# Fitting an antibody to a DUF2087 protein

How can one antibody satisfy a surface where charged groups sit next to aromatic rings and a leucine? Covering a charge strips away water and calls for a polar partner, while covering a nonpolar group calls for a matching shape. This site on a DUF2087 domain-containing protein from Oscillospiraceae poses both problems. All structures and outcomes here are computed, and none has been checked by experiment.

Target sequence: MTAPELSAQEKERILRGAVSSLSPLRLKVLPSKTAKKLVVLEAVAELFYPGETYTQAEVNARLEEIYPDPVTLRRDLVDFHFLCRTSDGARYWRPEPMQK

Starting antibody Fv: VH: DVQLQESGPSLVKPSQTLSLTCSVTGDSVADGIYSWIRKFPGNRLEYMGYVDVFGRIYYNPSLKSRISITRDTSKNQYYLDLNSVTTEDTATYYCANDPLQYWGQGTLVTVSA VL: DIVLTQSPATLSVTPGNSVSLSCRASQSIGDSVHWYQQKSHESPRLLIKYASTLESGIPSRFRGRGRGTRFRLSINSVETEDFGMYFCQQSAELPYTFGGGTKLEIK

Folding the sequences together gives this model.
């Protein structure tokens, strides 16, 4: 049985296992398993402000502070829909959170 | 790791609805972006649409009035409905997870009177 | 929609030789191009993502390069298992689109 939604406690446990620091955020590992990866990406996406746009260099610079491979992290954020971008990669932005 | 398998009828009559199921194992359909792609005779591939991790749906505008993609997380399945088919909809239909890493084996659907 | 044009349509090669396949985009798409192999009666297999990143488990004789509108897939020292169809795909803009394919066949 897969776990389509995780409790807040389970998410915190996953995040603490993936980071070397929470404040400032530092990842020691980017999980390969999708459920764990989504938890990490959600946390990383919070470092971008709704309503702002960023160049690719600005995104990479923020992510480089978090993880040594900012390009992989940026691609995952886009691929899993935590960030949006223009087709030429000139601008990035965080989509508005969904109301629940 | 992730396995996908298409199922549904291989023959559909014109004007009917083509309905396919993709069964997913090895991961939850809610934990990824799941897509439908079709390959026409002559090797032309067309991206049809997806359901994403947030449950949001995308339809290719070329199909938007005829296509429906839904999912059922309790069965770990997602579905394609294509309405009002014609012979031009004859193709091999694939399900895949984004970023199109794992594909199902494909199922040929022939639309013929 | 972004059009991807692959050339040549068919490429005949003797095993052991090297080849290069071309994919051209109708507008700049950065590095958002991916390459797939499809053999007869099989599903597509991802080889290269984001123009140049080799997918895990894919032999290093496959290499991708390019940015903007022009992309290439190279196969160094083609092996008999490499024959089949090759497609490029863009993920820069929805709907995602595919090239028309290059058939790699034995000479």
């Amino acid at each position: 049985m897969t776990a389509p939604e995780l409790s807040a406690q389970e998410k915190e446990r996953i995040l603490r296992g993936a980071v070397s620091s929470l404040s400032p955020l530092r990842l020691k590992v980017l999980p390969s398993k999708t459920a764990k990866k989504l938890v990490v990406l959600e946390a990383v996406a919070e470092l971008f402000y709704p309503g702002e746009t960023y160049t690719q260099a600005e995104v990479n610079a923020r992510l480089e502070e978090i993880y040594p491979d900012p390009v992989t992290l940026r691609r995952d954020l886009v691929d899993f829909h935590f960030l949006c971008r223009t087709s030429d990669g000139a601008r990035y932005w965080r989509p508005e959170p969904m109301q629940k | 790791d992730v396995q996908l398998q298409e199922s549904g009828p291989s023959l559909v009559k014109p004007s009917q609805t083509l309905s396919l199921t993709c069964s997913v194992t090895g991961d939850s359909v809610a934990d990824g972006i799941y897509s439908w792609i079709r390959k026409f005779p002559g090797n032309r591939l067309e991206y049809m649409g997806y359901v994403d991790v947030f449950g949001r749906i995308y339809y290719n505008p070329s199909l938007k009035s005829r296509i429906s993609i839904t999912r059922d997380t309790s069965k770990n399945q997602y579905y394609l409905d294509l309405n009002s088919v014609t012979t031009e909809d004859t193709a091999t239909y694939y399900c895949a997870n984004d970023p199109l890493q794992y594909w199902g084996q494909g199922t040929l659907v022939t639309v013929s009177a | 929609d972004i059009v991807l044009t692959q050339s040549p349509a068919t490429l005949s090669v003797t095993p052991g030789n090297s080849v290069s396949l071309s994919c051209r985009a109708s507008q700049s798409i950065g590095d958002s191009v991916h390459w797939y192999q499809q053999k007869s009666h099989e599903s597509p297999r991802l080889l290269i993502k984001y123009a140049s990143t080799l997918e895990s488990g894919i032999p290093s004789r496959f290499r991708g390069r390019g940015r903007g509108t022009r992309f290439r897939l190279s196969i160094n020292s083609v092996e008999t298992e490499d024959f089949g169809m090759y497609f490029c795909q863009q993920s820069a803009e929805l709907p995602y689109t595919f090239g028309g394919g290059t058939k790699l066949e034995i000479k």

The prefixes H: and L: mark the antibody's heavy and light chains, and unprefixed residues belong to the target. Numbering runs sequentially along each chain. Each mutant is built from and compared with the template, the best design so far.

## 1. What does L:Y50W do in CDR-L2?

Predicted affinity falls. The tyrosine lies against R75 and D79 on a target helix and hydrogen-bonds to D79. Tryptophan does the same and also reaches V78 and R85, but H:D31 loses touch with L38. The larger ring may gain local contact at the expense of fit elsewhere.

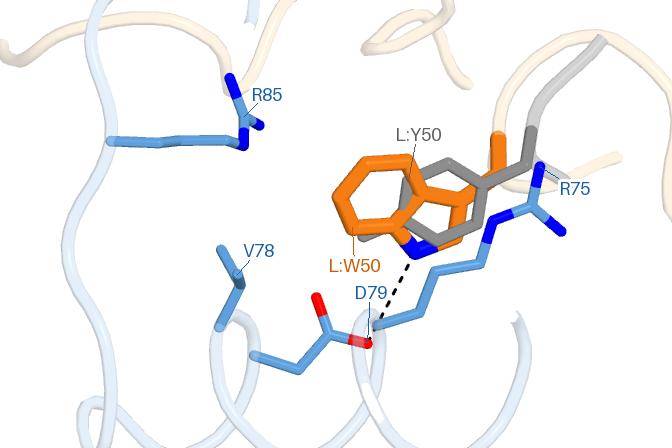
L:Y50W beside R75, V78, D79 and R85, with the old side chain gray, the new one orange and target residues blue. Throughout, dashed lines are the polar contacts of just the one model drawn; only those that persist from model to model count as bonds in the text.

## 2. How does H:D52L/L:D31I fare?

It ranks far lower, and the complex cannot be modelled reliably. In the template, H:D52 in CDR-H2 hydrogen-bonds to the target histidine H81, and L:D31 in CDR-L1 forms a salt bridge with R75. Hydrocarbon side chains can do neither, so either loss could be responsible.

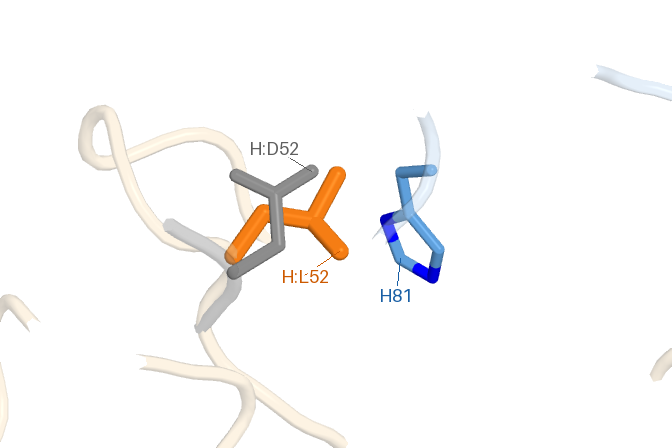
H:D52L near H81, laid onto the template's pose.

## 3. What follows from L:Y50T?

The change is expected to hurt badly, and no dependable binding arrangement emerges. Threonine keeps a hydroxyl but is probably too short to offer it to D79 or to cover R75 as the ring does.

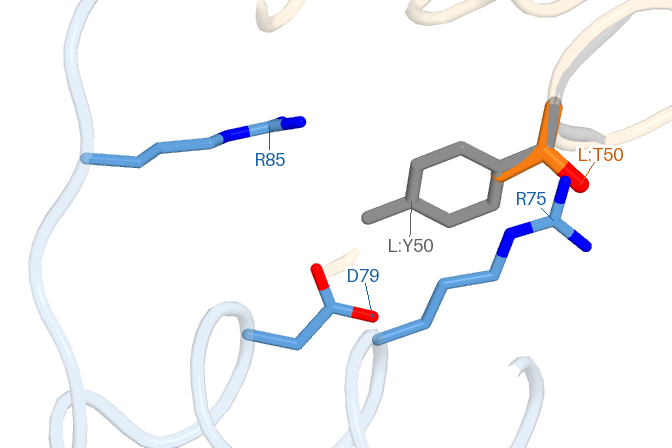
L:Y50T overlaid on the template's pose, with R75, D79 and R85.

## 4. Where does L:S28N/L:A92L rank?

Far below the template, with its position on the target uncertain. L:S28 in CDR-L1 only grazes the loop residues S87 and D88, whereas L:A92 in CDR-L3 rests against S87. Leucine may crowd that loop, though the changes are not tested separately.

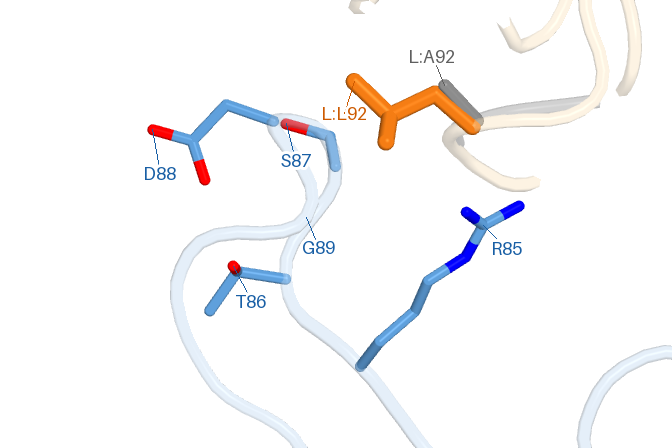
L:A92L in the template's pose, beside the loop from R85 to G89.

## 5. What does H:V53Y/H:R56E do in CDR-H2?

The predicted effect is strongly negative. Tyrosine keeps valine's contact with L38, adds F82 and hydrogen-bonds to the F80 backbone, while glutamate gives up arginine's contact with M98 and finds no lasting partner.

The antibody shifts: L:E93 meets S87, but H:S28 leaves T2, H:D31 leaves L38, and the hydrogen bond from H:D52 to H81 breaks. These losses plausibly outweigh the gains.

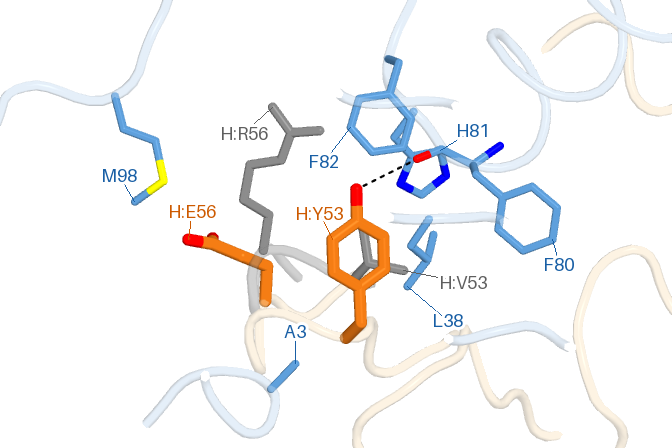
H:V53Y/H:R56E with L38, F80, H81, F82 and M98.

## 6. How does the site respond to L:Y50K?

Predicted affinity falls sharply, leaving no trustworthy model of the complex. Lysine could in principle pair with D79, but it removes the ring and brings a positive charge near R75, which may repel it.

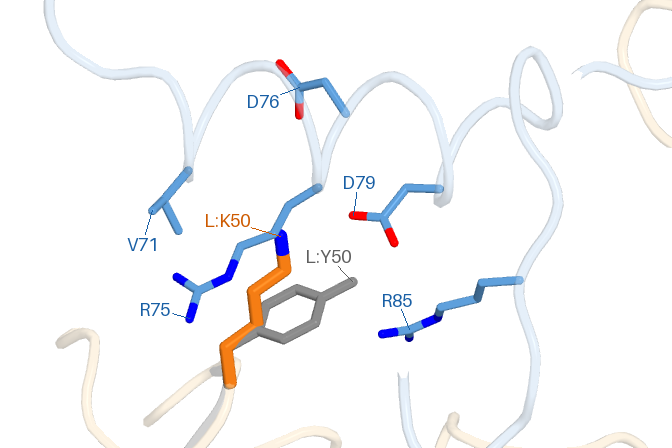
L:Y50K placed in the template's pose, among R75, D76, D79 and R85.

## 7. What happens with H:Y50F/H:D52I?

This mutant is heavily disfavored by the calculation and cannot be placed with confidence. Both original CDR-H2 residues touch H81. The changes remove a hydroxyl and a hydrogen-bonding carboxylate, probably leaving the histidine's polar ring poorly partnered.

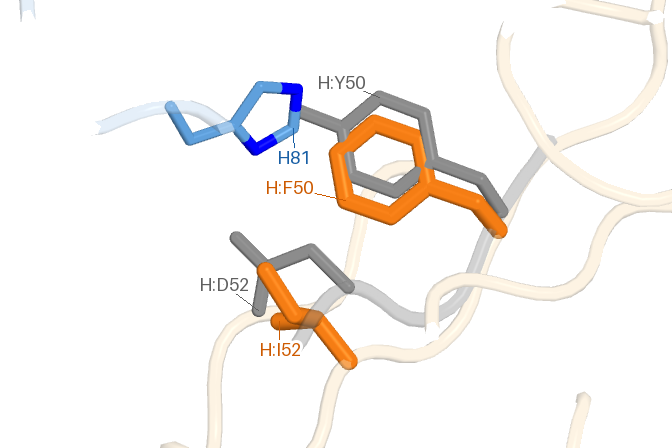
H:Y50F/H:D52I around H81, superimposed on the template's pose.

## 8. How does H:D31L/L:A92T compare?

It ranks lower. H:D31 in CDR-H1 lies against the helical residues T34, A35 and L38, and leucine trades T34 for A3. Threonine replaces alanine's simple contact with a hydrogen bond to the S87 backbone, and L:E93 also bonds to S87.

However, the hydrogen bonds from L:S32 to R85 and from L:T53 to R75 disappear, as does the contact of H:S28 with T2. Bonding to S87 seems not to repay those losses.

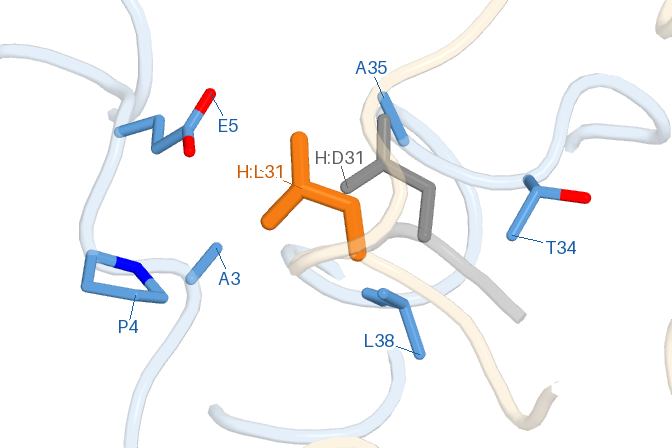
H:D31L with A3, T34, A35 and L38.

## 9. What is the effect of H:D31F/H:D52H?

The pair is expected to hurt. Phenylalanine keeps A35 but exchanges T34 and L38 for L6. Histidine touches H81 and F82, hydrogen-bonding to the F80 backbone instead of H81.

As the antibody moves, H:I33 gains L38, H:F54 swaps H81 for E42, and H:R56 bonds to the H81 backbone. H:D27 loses its hydrogen bond to T34, and H:S28 leaves T2. The bulkier side chains may force a less suitable seating.

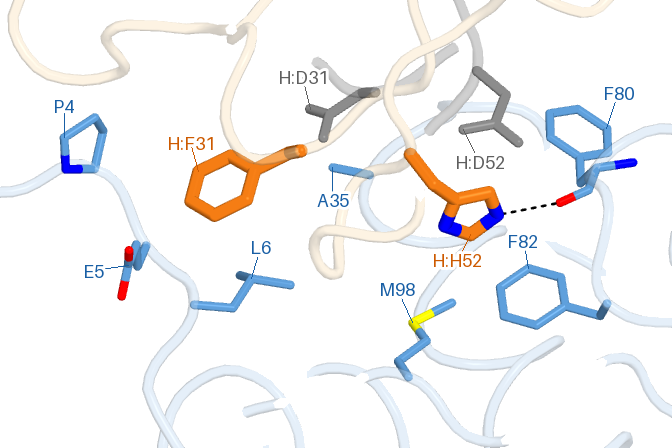
H:D31F/H:D52H with L6, A35, F80 and F82.

## 10. What does L:S28P/L:I29R do in CDR-L1?

Predicted affinity drops steeply, and the binding geometry is unresolved. Both original residues only skim the target near S87, so direct contacts explain little. Proline restricts the backbone and arginine puts a charge in place of a nonpolar group, either of which might distort CDR-L1.

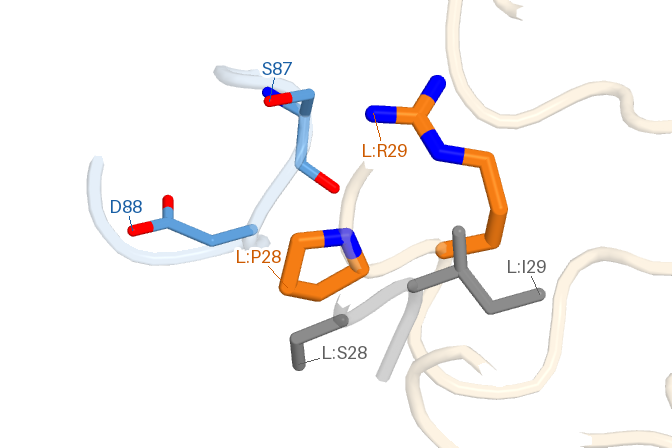
L:S28P/L:I29R next to S87 and D88.

## 11. How does L:S28N/L:Y50Q fare?

The calculation strongly disfavors it and settles on no clear placement. L:S28 is peripheral, while flexible glutamine may be a poor substitute for a flat ring against R75 and D79. That reading fits the threonine and lysine mutants, although L:S28N could contribute.

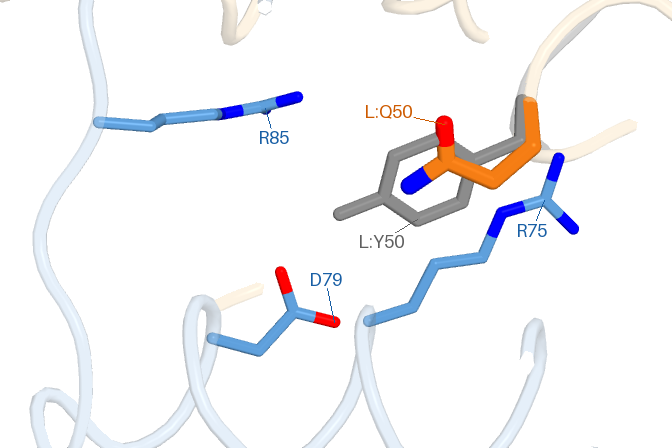
L:Y50Q laid onto the template's pose near R75, D79 and R85.

## 12. What comes of H:I33L/H:D52N?

The mutant ranks much lower and yields no reliable complex. H:I33 in CDR-H1 nestles against F80 and H81, and H:D52 bonds to that same histidine. Both changes roughly preserve size, suggesting that branching, charge or both matter here.

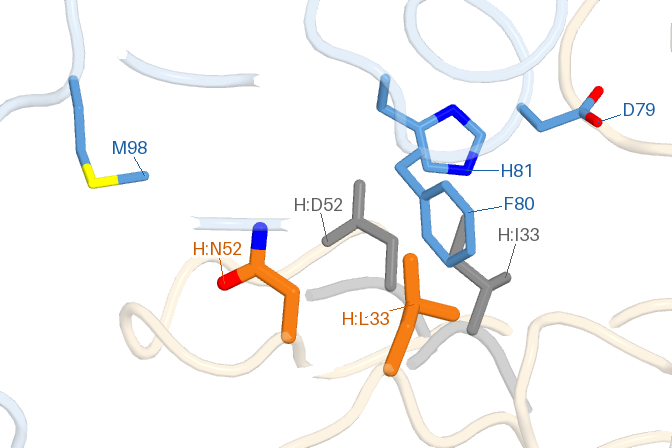
H:I33L/H:D52N with D79, F80, H81 and M98.

## 13. Where does H:D31E/H:F54Y stand?

Its predicted effect is large and negative, and its docking is uncertain. Glutamate lengthens the side chain that meets T34, A35 and L38, while tyrosine adds a hydroxyl to the ring against H81 and F82. Either addition might be hard to accommodate.

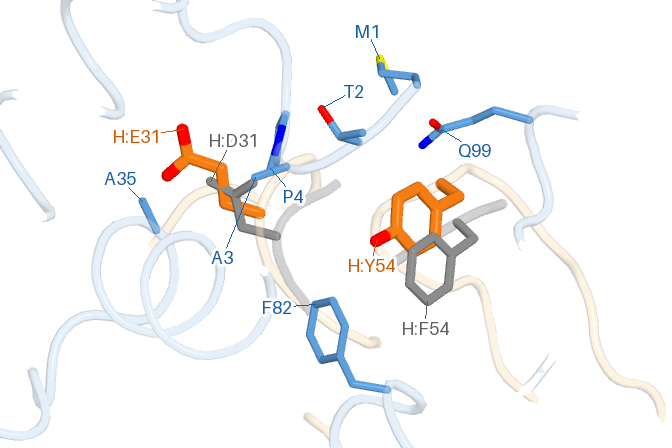
H:D31E/H:F54Y with T2, A3, A35 and F82.

## 14. What happens with H:R56N/L:S28T?

Predicted affinity rises, and this mutant becomes the template. Asparagine in CDR-H2 touches M98 as arginine does, and threonine in CDR-L1 brushes S87 and D88 as lightly as serine. The contacts do not explain the gain, and neither change can be credited alone.

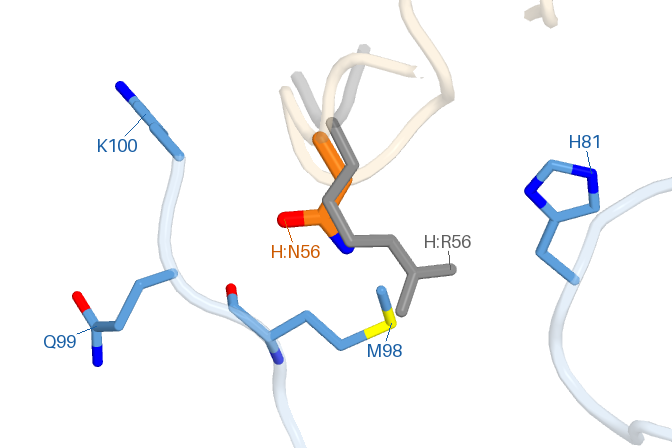
H:R56N with H81, M98, Q99 and K100.

## 15. How does H:I33T compare?

It ranks far lower, with no convincing bound structure. Threonine branches like isoleucine but is smaller and more polar. Because this change comes alone, it suggests that nonpolar bulk against F80 and H81 is important.

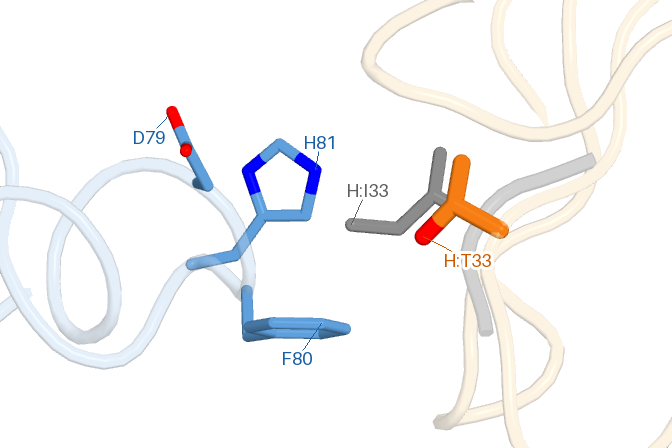
H:I33T beside D79, F80 and H81.

## 16. What does L:G30D do in CDR-L1?

The change is expected to help and joins the template. Glycine makes only glancing contact with S87 and D88, and aspartate extends that light touch to Q56, R85 and G89. Attraction to R85 or a less flexible backbone could be the reason, but no salt bridge appears.

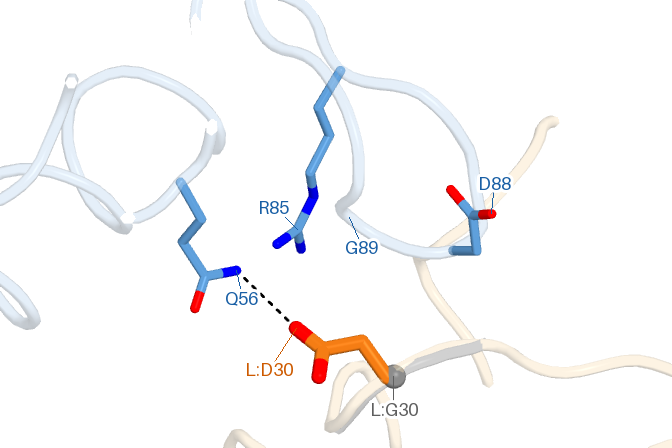
L:G30D with Q56, R85, D88 and G89.

## 17. What follows from L:D30N/L:D31Y?

The pair is strongly disfavored by the calculation, and its orientation on the target is unclear. Asparagine neutralizes the acid near R85, and tyrosine removes the salt-bridge partner of R75. Lost charge complementarity is a likely cause, though the ring's bulk may also count.

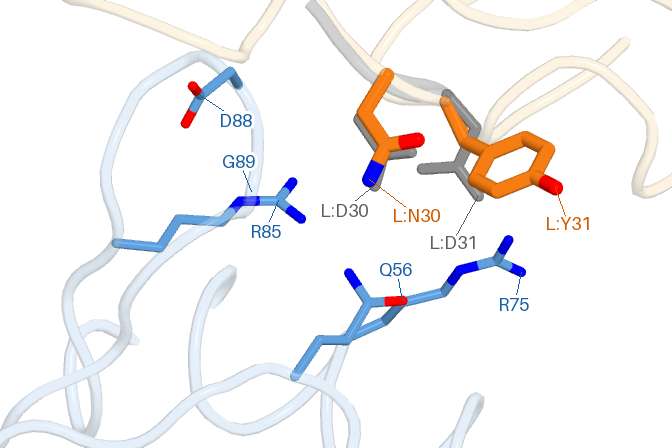
L:D30N/L:D31Y overlaid on the template's pose, with Q56, R75, R85 and D88.

## 18. How does the site respond to L:Y50D?

Predicted affinity falls. Aspartate stays against R75 and forms a salt bridge with it, but gives up tyrosine's contact and hydrogen bond with D79. L:K49 now pairs with D79, while H:P99 in CDR-H3 loses touch with it. The new charge pairs may explain why this change costs less than threonine or lysine.

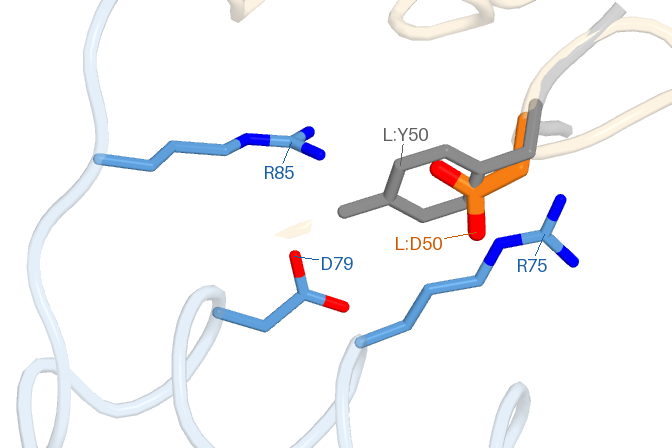
L:Y50D with R75, D79 and R85.

## The resulting design

The best design is mutant 16, which carries H:R56N/L:S28T/L:G30D. It ranks far higher than the starting antibody, and confidence in its predicted interface is moderate.

Final sequence: VH: DVQLQESGPSLVKPSQTLSLTCSVTGDSVADGIYSWIRKFPGNRLEYMGYVDVFGNIYYNPSLKSRISITRDTSKNQYYLDLNSVTTEDTATYYCANDPLQYWGQGTLVTVSA VL: DIVLTQSPATLSVTPGNSVSLSCRASQTIDDSVHWYQQKSHESPRLLIKYASTLESGIPSRFRGRGRGTRFRLSINSVETEDFGMYFCQQSAELPYTFGGGTKLEIK

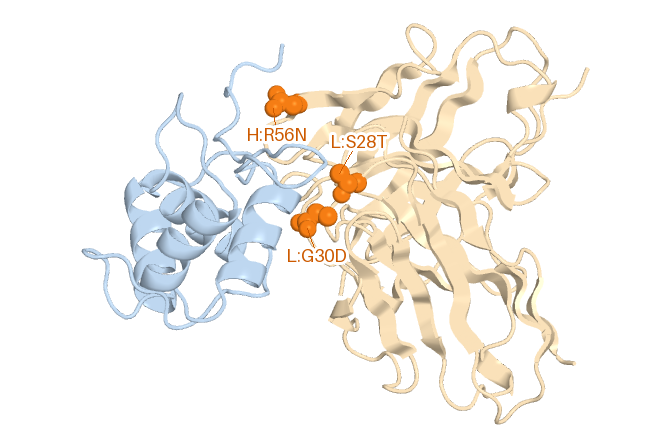
The whole final complex, with the target pale blue, the antibody pale orange and side chains that differ from the start as orange spheres.

## What this target wants from a binder

Around F80, H81 and F82, the predictions favor close nonpolar packing together with a polar partner for the histidine. H:I33, H:Y50 and H:F54 supply the packing, and H:D52 supplies the hydrogen bond. The evidence is most direct for H:I33, since the others change only in pairs. Nearby, H:V53 and H:D31 cover L38, and H:D27 bonds to T34.

Around R75, D79 and R85, they favor tyrosine at L:50, which outranks every replacement tried, supported by acidic and hydroxyl groups. L:D31 and L:T53 engage R75, L:S32 bonds to R85, and L:D30 sits at the rim. Beside S87 and D88, the favored design keeps the small L:A92 and carries L:T28, whose predicted benefit is seen only together with H:N56.

The predictions argue against removing the acids that face H81 and R75, making H:I33 smaller and polar, or enlarging side chains that already fit, since added contacts can come with losses elsewhere. They favor keeping the central contacts intact and making modest polar changes at the edge.